Target, a nucleotidyltransferase from Methanosarcina: MEKLEEIIDVLDQMKNIIRFVHLGDIPENDLEIDLWAELDLASADVYGILTRYSDVESSRKVKREEIDFLVSVRLKNLNDLSAKINLEDYPHMEINFLIISYTIKILERYYKLINEGNIN

Starting nanobody (VHH), numbered sequentially along the chain: QVQLVESGGGVVQAGGSLRLSCAASGSDFSIAIMAWYRQAPGNVRRLVAAISSFGGGTNYEDSVRGRFTISRDNAENTVSLQMNSLKPEDTAIYYCNVIASPRRTGPLEKSWGQGTQVTVSS

The two are predicted to dock like this:
Amino acid sequence: MEKLEEIIDVLDQMKNIIRFVHLGDIPENDLEIDLWAELDLASADVYGILTRYSDVESSRKVKREEIDFLVSVRLKNLNDLSAKINLEDYPHMEINFLIISYTIKILERYYKLINEGNIN
Amino acid sequence: QVQLVESGGGVVQAGGSLRLSCAASGSDFSIAIMAWYRQAPGNVRRLVAAISSFGGGTNYEDSVRGRFTISRDNAENTVSLQMNSLKPEDTAIYYCNVIASPRRTGPLEKSWGQGTQVTVSS
Repeated sequence: MEKLEEIIDVLDQMKNIIRFVHLGDIPENDLEIDLWAELDLASADVYGILTRYSDVESSRKVKREEIDFLVSVRLKNLNDLSAKINLEDYPHMEINFLIISYTIKILERYYKLINEGNIN
Repeated sequence: QVQLVESGGGVVQAGGSLRLSCAASGSDFSIAIMAWYRQAPGNVRRLVAAISSFGGGTNYEDSVRGRFTISRDNAENTVSLQMNSLKPEDTAIYYCNVIASPRRTGPLEKSWGQGTQVTVSS
């Protein structure tokens, strides 16, 4: 229970941090927009998992394996997108890199808790 | 596919206001980003404003910051652009854009509206 509350607090912080993603002034950089979209979906999926933990009916409708797959897809997409970013060419994306790094850290912590059997 | 229906364009005098609206419909999509782009004659399509679904974060082109406000209604899957203090240089075709993941696990898909003309006369 205490570990779940900790993750929910971190997810609330993550939601607030995503609001500061900046797209820059230059016409569409698809990479920046795709990164923002993947961060938004990843945050929503992880938050949904943890809120469904407190909502028994929702938890019964979604298998654990499907949830883990969703999170792993988002992690892979985030890593693939972040590897394309060269801060020398995109210095305004430094904040976005911090958000990506923080998101990955949160998801790794979530996976650790699942593997230890501390959350469902 | 996400289907987009845009409305609210038209002709207005400089200093006036318009509100654009775009409703997204379709089955089994997780919408991540809703945005407005515009394309002036002879120019490329450029981002005007974008809003994220979960975080509610917004981004604006510098030339519209403080004048335009993007908002969304998650229950109706509708994005709106309130355009105040309009200038002749805001004249363009405005396009609704949605970035979504089909079936919660699919790769990101970008859908575009047909565009709506905004004309600001002196």

All structures and outcomes here are computed, not measured: each effect comes from comparing predicted interfaces.

## Round 1: A32R

A32R replaces a CDR1 alanine that rests against target A37 and L41. The calculation strongly disfavors the swap. No reliable binding pose emerges, probably because a long, charged arginine cannot fit where a methyl group meets the target helix.

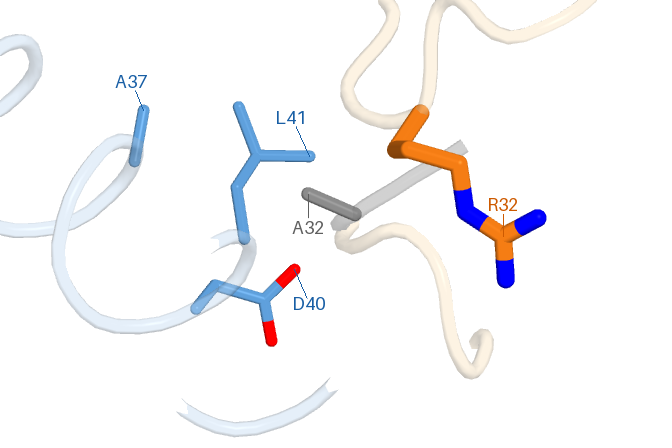
A32R beside target A37, D40 and L41, with the old side chain gray, the new one orange and target residues blue. Each close-up shows one of several predicted models, with close polar atoms joined by dashes; the discussion ignores those that don't recur across predictions.

## Round 2: A32Y and N59T

A32Y puts an aromatic ring at the same spot by target A37 and L41, while N59T changes a CDR2 residue lying against target W36. The pair is strongly disfavored. The binder cannot be placed with confidence; crowding by tyrosine is plausible, but neither swap is tested alone.

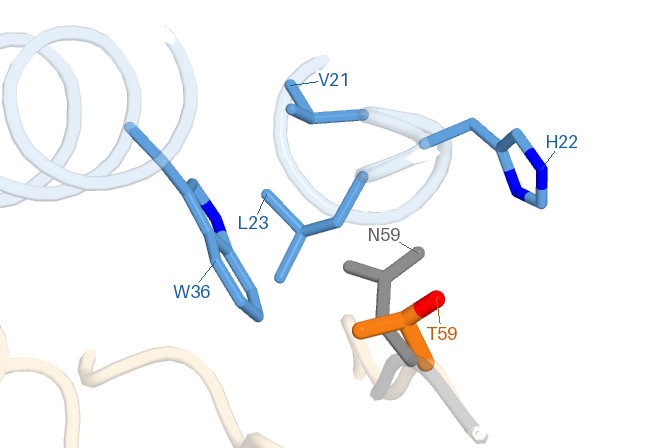
N59T overlaid on the parent's pose, near target H22 and W36.

## Round 3: F54R and L108A

F54R replaces a CDR2 residue whose ring covers target S43, A44 and Y47 and whose backbone hydrogen-bonds to target D40. L108A trims a CDR3 leucine touching target A37 and E38. The calculation heavily favors the parent. The variant has no dependable pose, perhaps because two hydrophobic contacts are stripped at once.

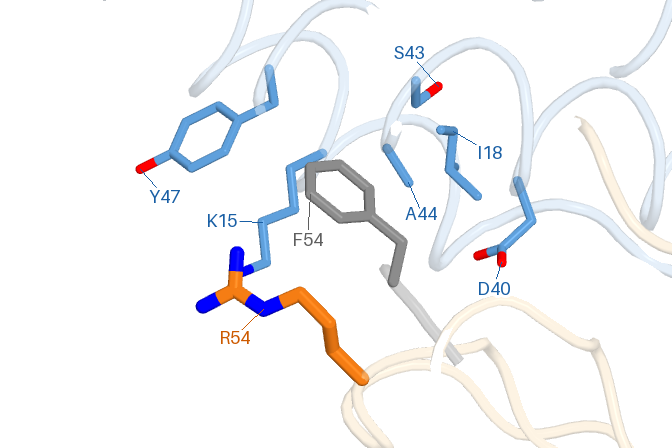
F54R on the parent's pose, with target D40, S43, A44 and Y47.

## Round 4: T58I

In CDR2, T58I changes a threonine that only grazes target W36. This swap is disfavored. It trades a hydroxyl for more hydrocarbon and leaves the pose uncertain, which so marginal a contact does not explain.

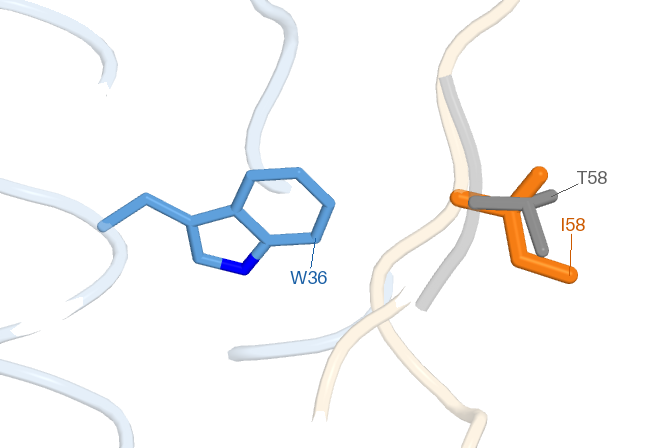
T58I on the parent's pose, next to target W36.

## Round 5: R104Y

R104Y alters a CDR3 residue whose backbone hydrogen-bonds to target R74. Tyrosine is disfavored by a wide margin, and no convincing complex is predicted. It could in principle make the same backbone bond, so the cause may lie in loop shape or lost charge.

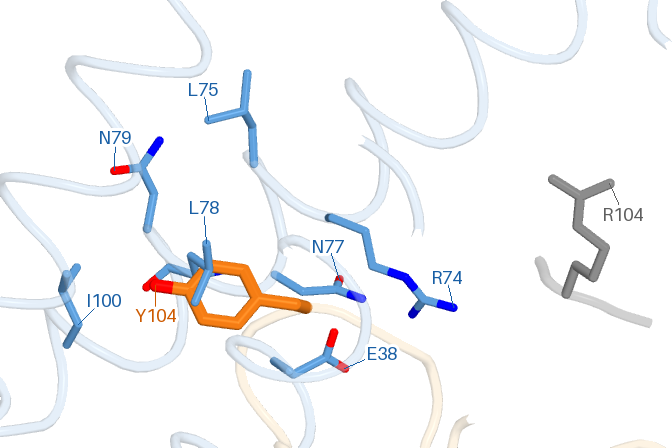
R104Y on the parent's pose, near target E38, R74 and N77.

## Round 6: I33V and R103Y

I33V shortens a CDR1 side chain touching target W36 and A37, and R103Y changes a CDR3 residue with no lasting target contact. The calculation disfavors the combination. With no trustworthy pose, reduced packing and an altered CDR3 both remain possible causes.

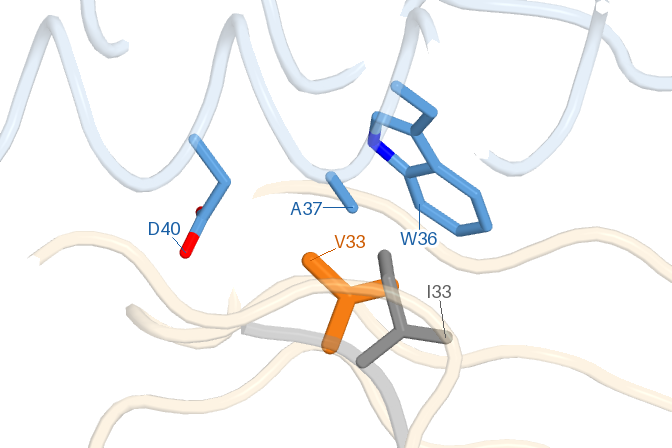
I33V on the parent's pose, with target W36, A37 and D40.

## Round 7: F54A and G56S

F54A removes the ring lying on target S43, A44 and Y47, while G56S adds a side chain to a CDR2 glycine with no regular partner. Together they are strongly disfavored, and the pose is unresolved. As in round 3, loss of the ring is a likely contributor, although a second swap again clouds the reading.

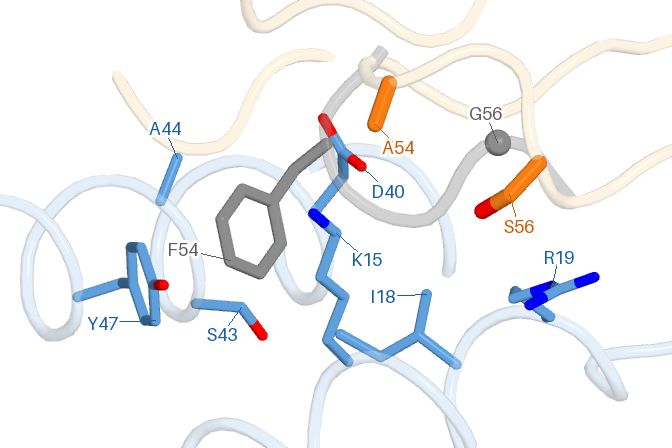
F54A and G56S on the parent's pose, near target I18, S43, A44 and Y47.

## Round 8: K110Q

K110Q neutralizes a CDR3 lysine that forms salt bridges with target D30 and D34. The parent, still the starting design, is favored by far. The variant finds no reliable pose, which suggests that a neutral amide cannot stand in for a positive charge beside these two carboxylates.

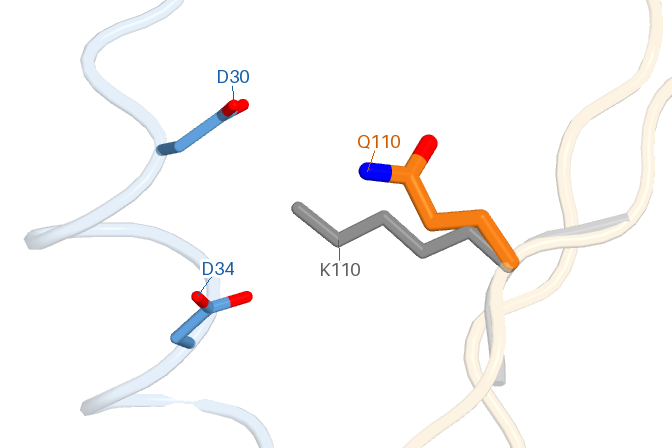
K110Q on the parent's pose, facing target D30 and D34.

## Round 9: A32S and S52G

A32S adds a hydroxyl beside target A37 and L41, and S52G removes a CDR2 side chain touching target W36 and D40. The calculation strongly disfavors this pair. No clear binding mode remains; added polarity at a snug contact or a looser CDR2 could be responsible.

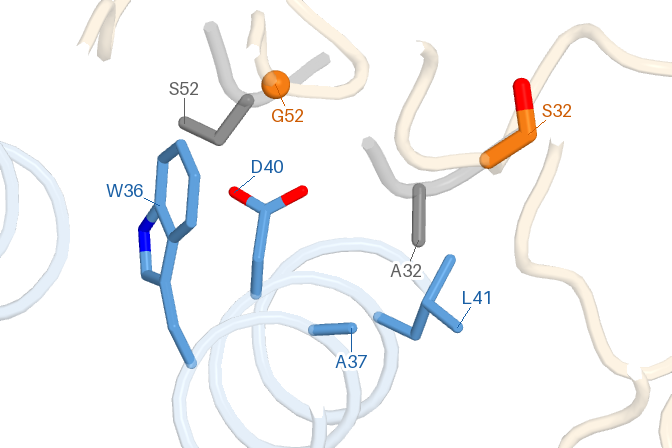
A32S and S52G with target W36, A37, D40 and L41.

## Round 10: K110R

K110R exchanges the lysine bridging target D30 and D34 for another positive residue. The calculation favors it, and this variant becomes the parent.

R110 keeps both salt bridges, rests against target D30 and hydrogen-bonds to its backbone. The pose also shifts: binder A50 moves from target W36 to I26, binder N59 bonds to the I26 backbone, and binder F54 reaches target V21. Read alongside K110Q, this suggests that the site needs positive charge and benefits from arginine's broader array of hydrogen-bond donors.

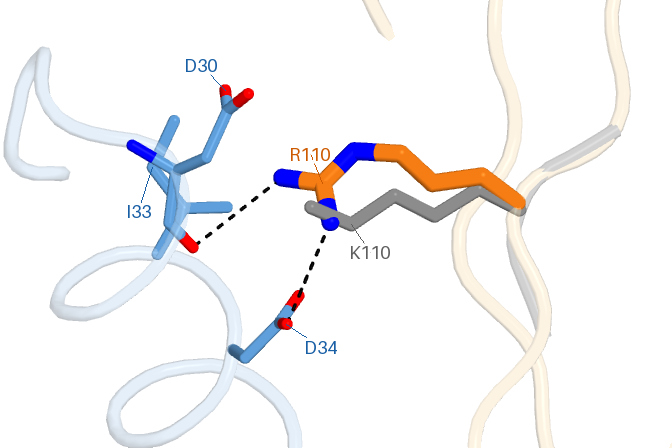
K110R with target D30, I33 and D34, the old binder overlaid on the new pose.

## Round 11: S30E and P107E

S30E replaces a CDR1 serine that just brushes target L41, and P107E replaces a CDR3 proline with no consistent contact. The pair is favored, and both swaps join K110R in the parent.

Binder E30 forms a salt bridge with target R74, despite sitting near the like charge of target D45, and binder E107 hydrogen-bonds to target N77. Elsewhere, binder G55 and T58 gain backbone hydrogen bonds to target H22 and I26, respectively, and binder S101 meets target L41. The new polar contacts probably outweigh the repulsion, though neither swap can take sole credit.

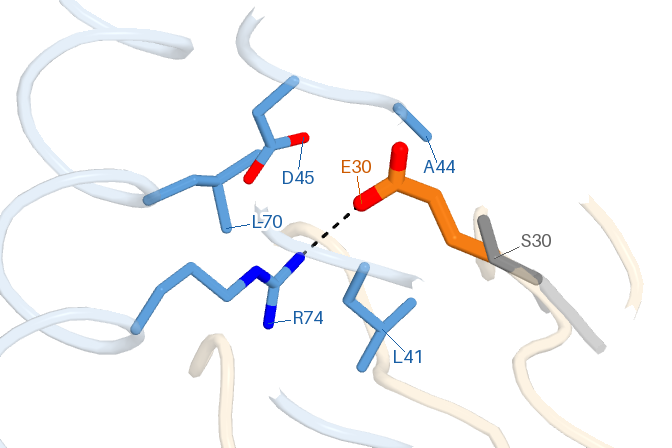
S30E among target L41, D45 and R74.

## Round 12: G106A

G106A adds a methyl group to a CDR3 glycine whose backbone bonds to target R74. Small as it is, the change is strongly disfavored. The binder loses its well-defined pose, possibly because the loop needs glycine's backbone freedom or its close approach to the helix.

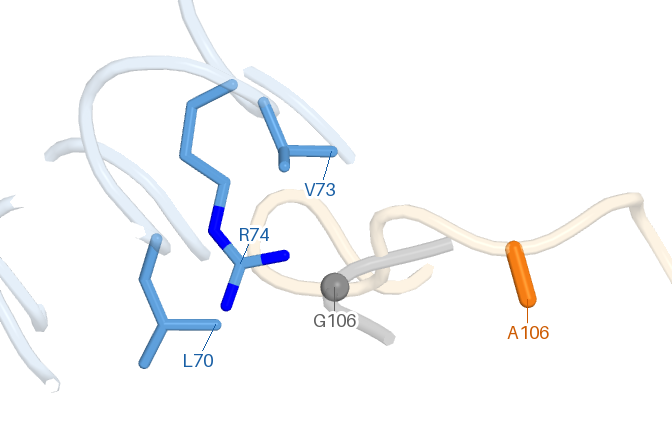
G106A on the parent's pose, near target L70, V73 and R74.

## Round 13: A32S and I33V

A32S changes the alanine on target A37 and L41, and I33V shortens its neighbor, which now touches target I26 and A37. The calculation disfavors the two together.

Binder S32 keeps its packing and hydrogen-bonds to target D40 and the A37 backbone. Binder V33 touches target W36 instead of I26, and binder T58 loses its bond to I26. The extra hydrogen bonds apparently do not make up for reduced contact with that target loop.

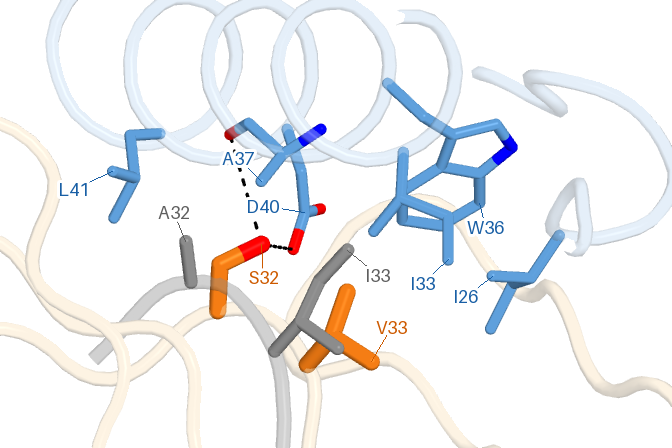
A32S and I33V with target I26, W36, A37, D40 and L41.

## Round 14: E30S and I33V

E30S reverts the glutamate paired with target R74, while I33V again shortens the side chain on target I26 and A37. This combination is heavily disfavored.

Binder S30 hardly reaches target L41, and V33 again trades target I26 for W36. Binder T58, S101 and G106 lose contacts with target I26, L41 and R74, respectively. The larger setback than in round 13 hints that the E30 salt bridge matters, although it is not isolated here.

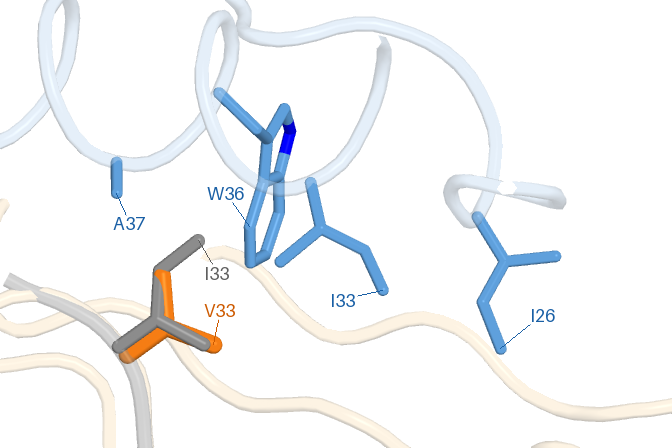
I33V beside target I26, I33, W36 and A37.

## Round 15: L108H

L108H replaces the CDR3 leucine spanning target D34, A37 and E38. The calculation strongly favors keeping leucine. Histidine retains only the D34 contact, and binder A32, I33 and F54 each lose an interaction too. A flat, more polar ring probably fits this helix face poorly and unsettles the other loops.

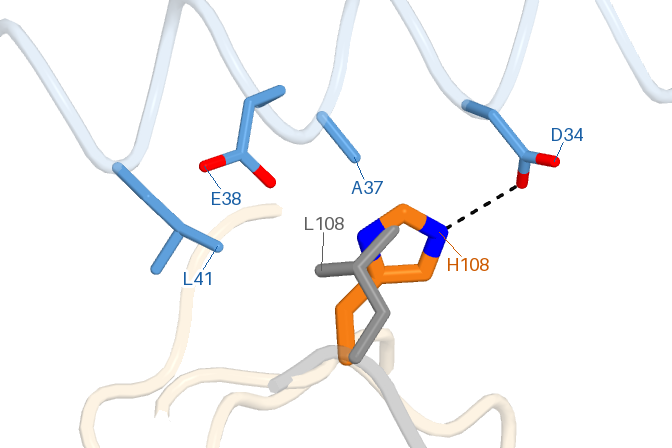
L108H against target D34, A37, E38 and L41.

## Round 16: I99R

I99R places a positive charge at a CDR3 position that lightly touches target I33, D34 and A37. The swap is disfavored. R99 forms salt bridges with target D30 and D34 and lies against target I33 and A37, but binder G55 loses its bond to target H22. Binder R110 already serves those aspartates, so a second arginine may be redundant or repel the first.

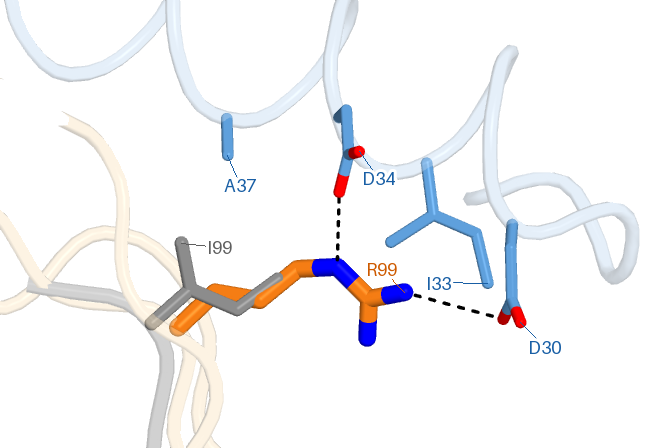
I99R with target D30, I33, D34 and A37.

## Round 17: G55R

G55R adds a long side chain to the CDR2 glycine whose backbone bonds to target H22 and D40. The calculation disfavors it. R55 keeps the D40 bond, hydrogen-bonds to target S43 and the I17 backbone, and lies along target L39, D40 and S43, while binder R103 pairs with target E66. The H22 bond is gone, and that loss or backbone strain may outweigh the gains.

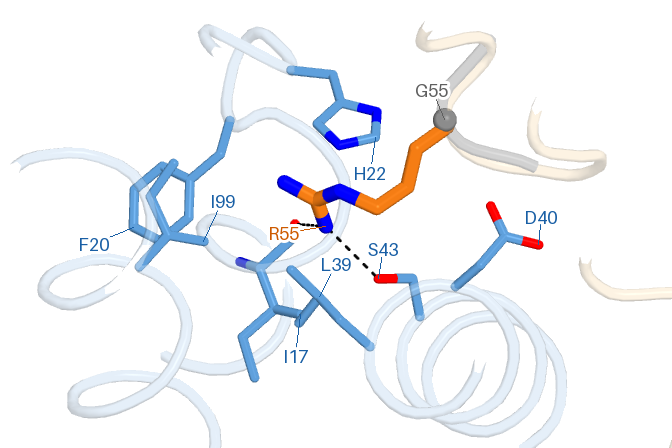
G55R among target I17, H22, L39, D40 and S43.

## The final design and what the target wants

The best design is the parent from round 11, carrying S30E, P107E and K110R. The calculation strongly favors it over the start and predicts its interface with confidence.

Final sequence: QVQLVESGGGVVQAGGSLRLSCAASGSDFEIAIMAWYRQAPGNVRRLVAAISSFGGGTNYEDSVRGRFTISRDNAENTVSLQMNSLKPEDTAIYYCNVIASPRRTGELERSWGQGTQVTVSS

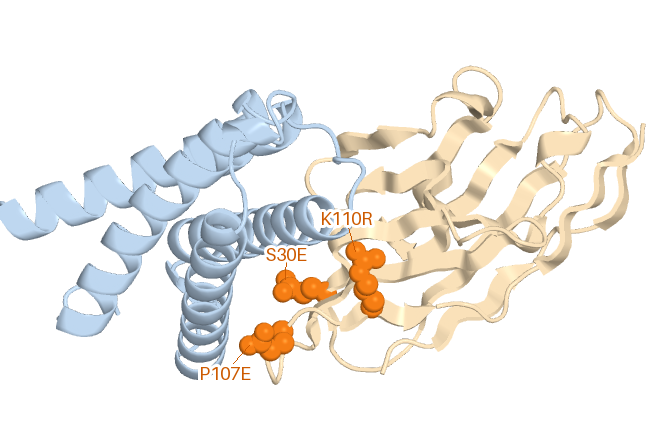
The whole final complex, with the target pale blue, the binder pale orange and the side chains changed by S30E, P107E and K110R as orange spheres.

The predictions favor a positive residue at binder position 110, preferably arginine, facing target D30 and D34. They also favor glutamates at positions 30 and 107, introduced together, reaching target R74 and N77.

The modelled core relies on closely fitted nonpolar side chains: a small alanine at 32 on target A37 and L41, and leucine at 108 across target D34, A37 and E38. Isoleucine at 33 by target I26 and phenylalanine at 54 by target A44 and Y47 also look worth keeping, though that evidence comes from paired swaps. Glycine is preferred at 55 and 106, where the binder's backbone makes the hydrogen bonds.

The predictions argue against bulk at 32, histidine at 108, glutamine at 110, a second arginine at 99, and the less easily explained T58I and R104Y. Extra contacts alone are a poor guide, since several disfavored variants gain them while giving up bonds to target H22 or I26.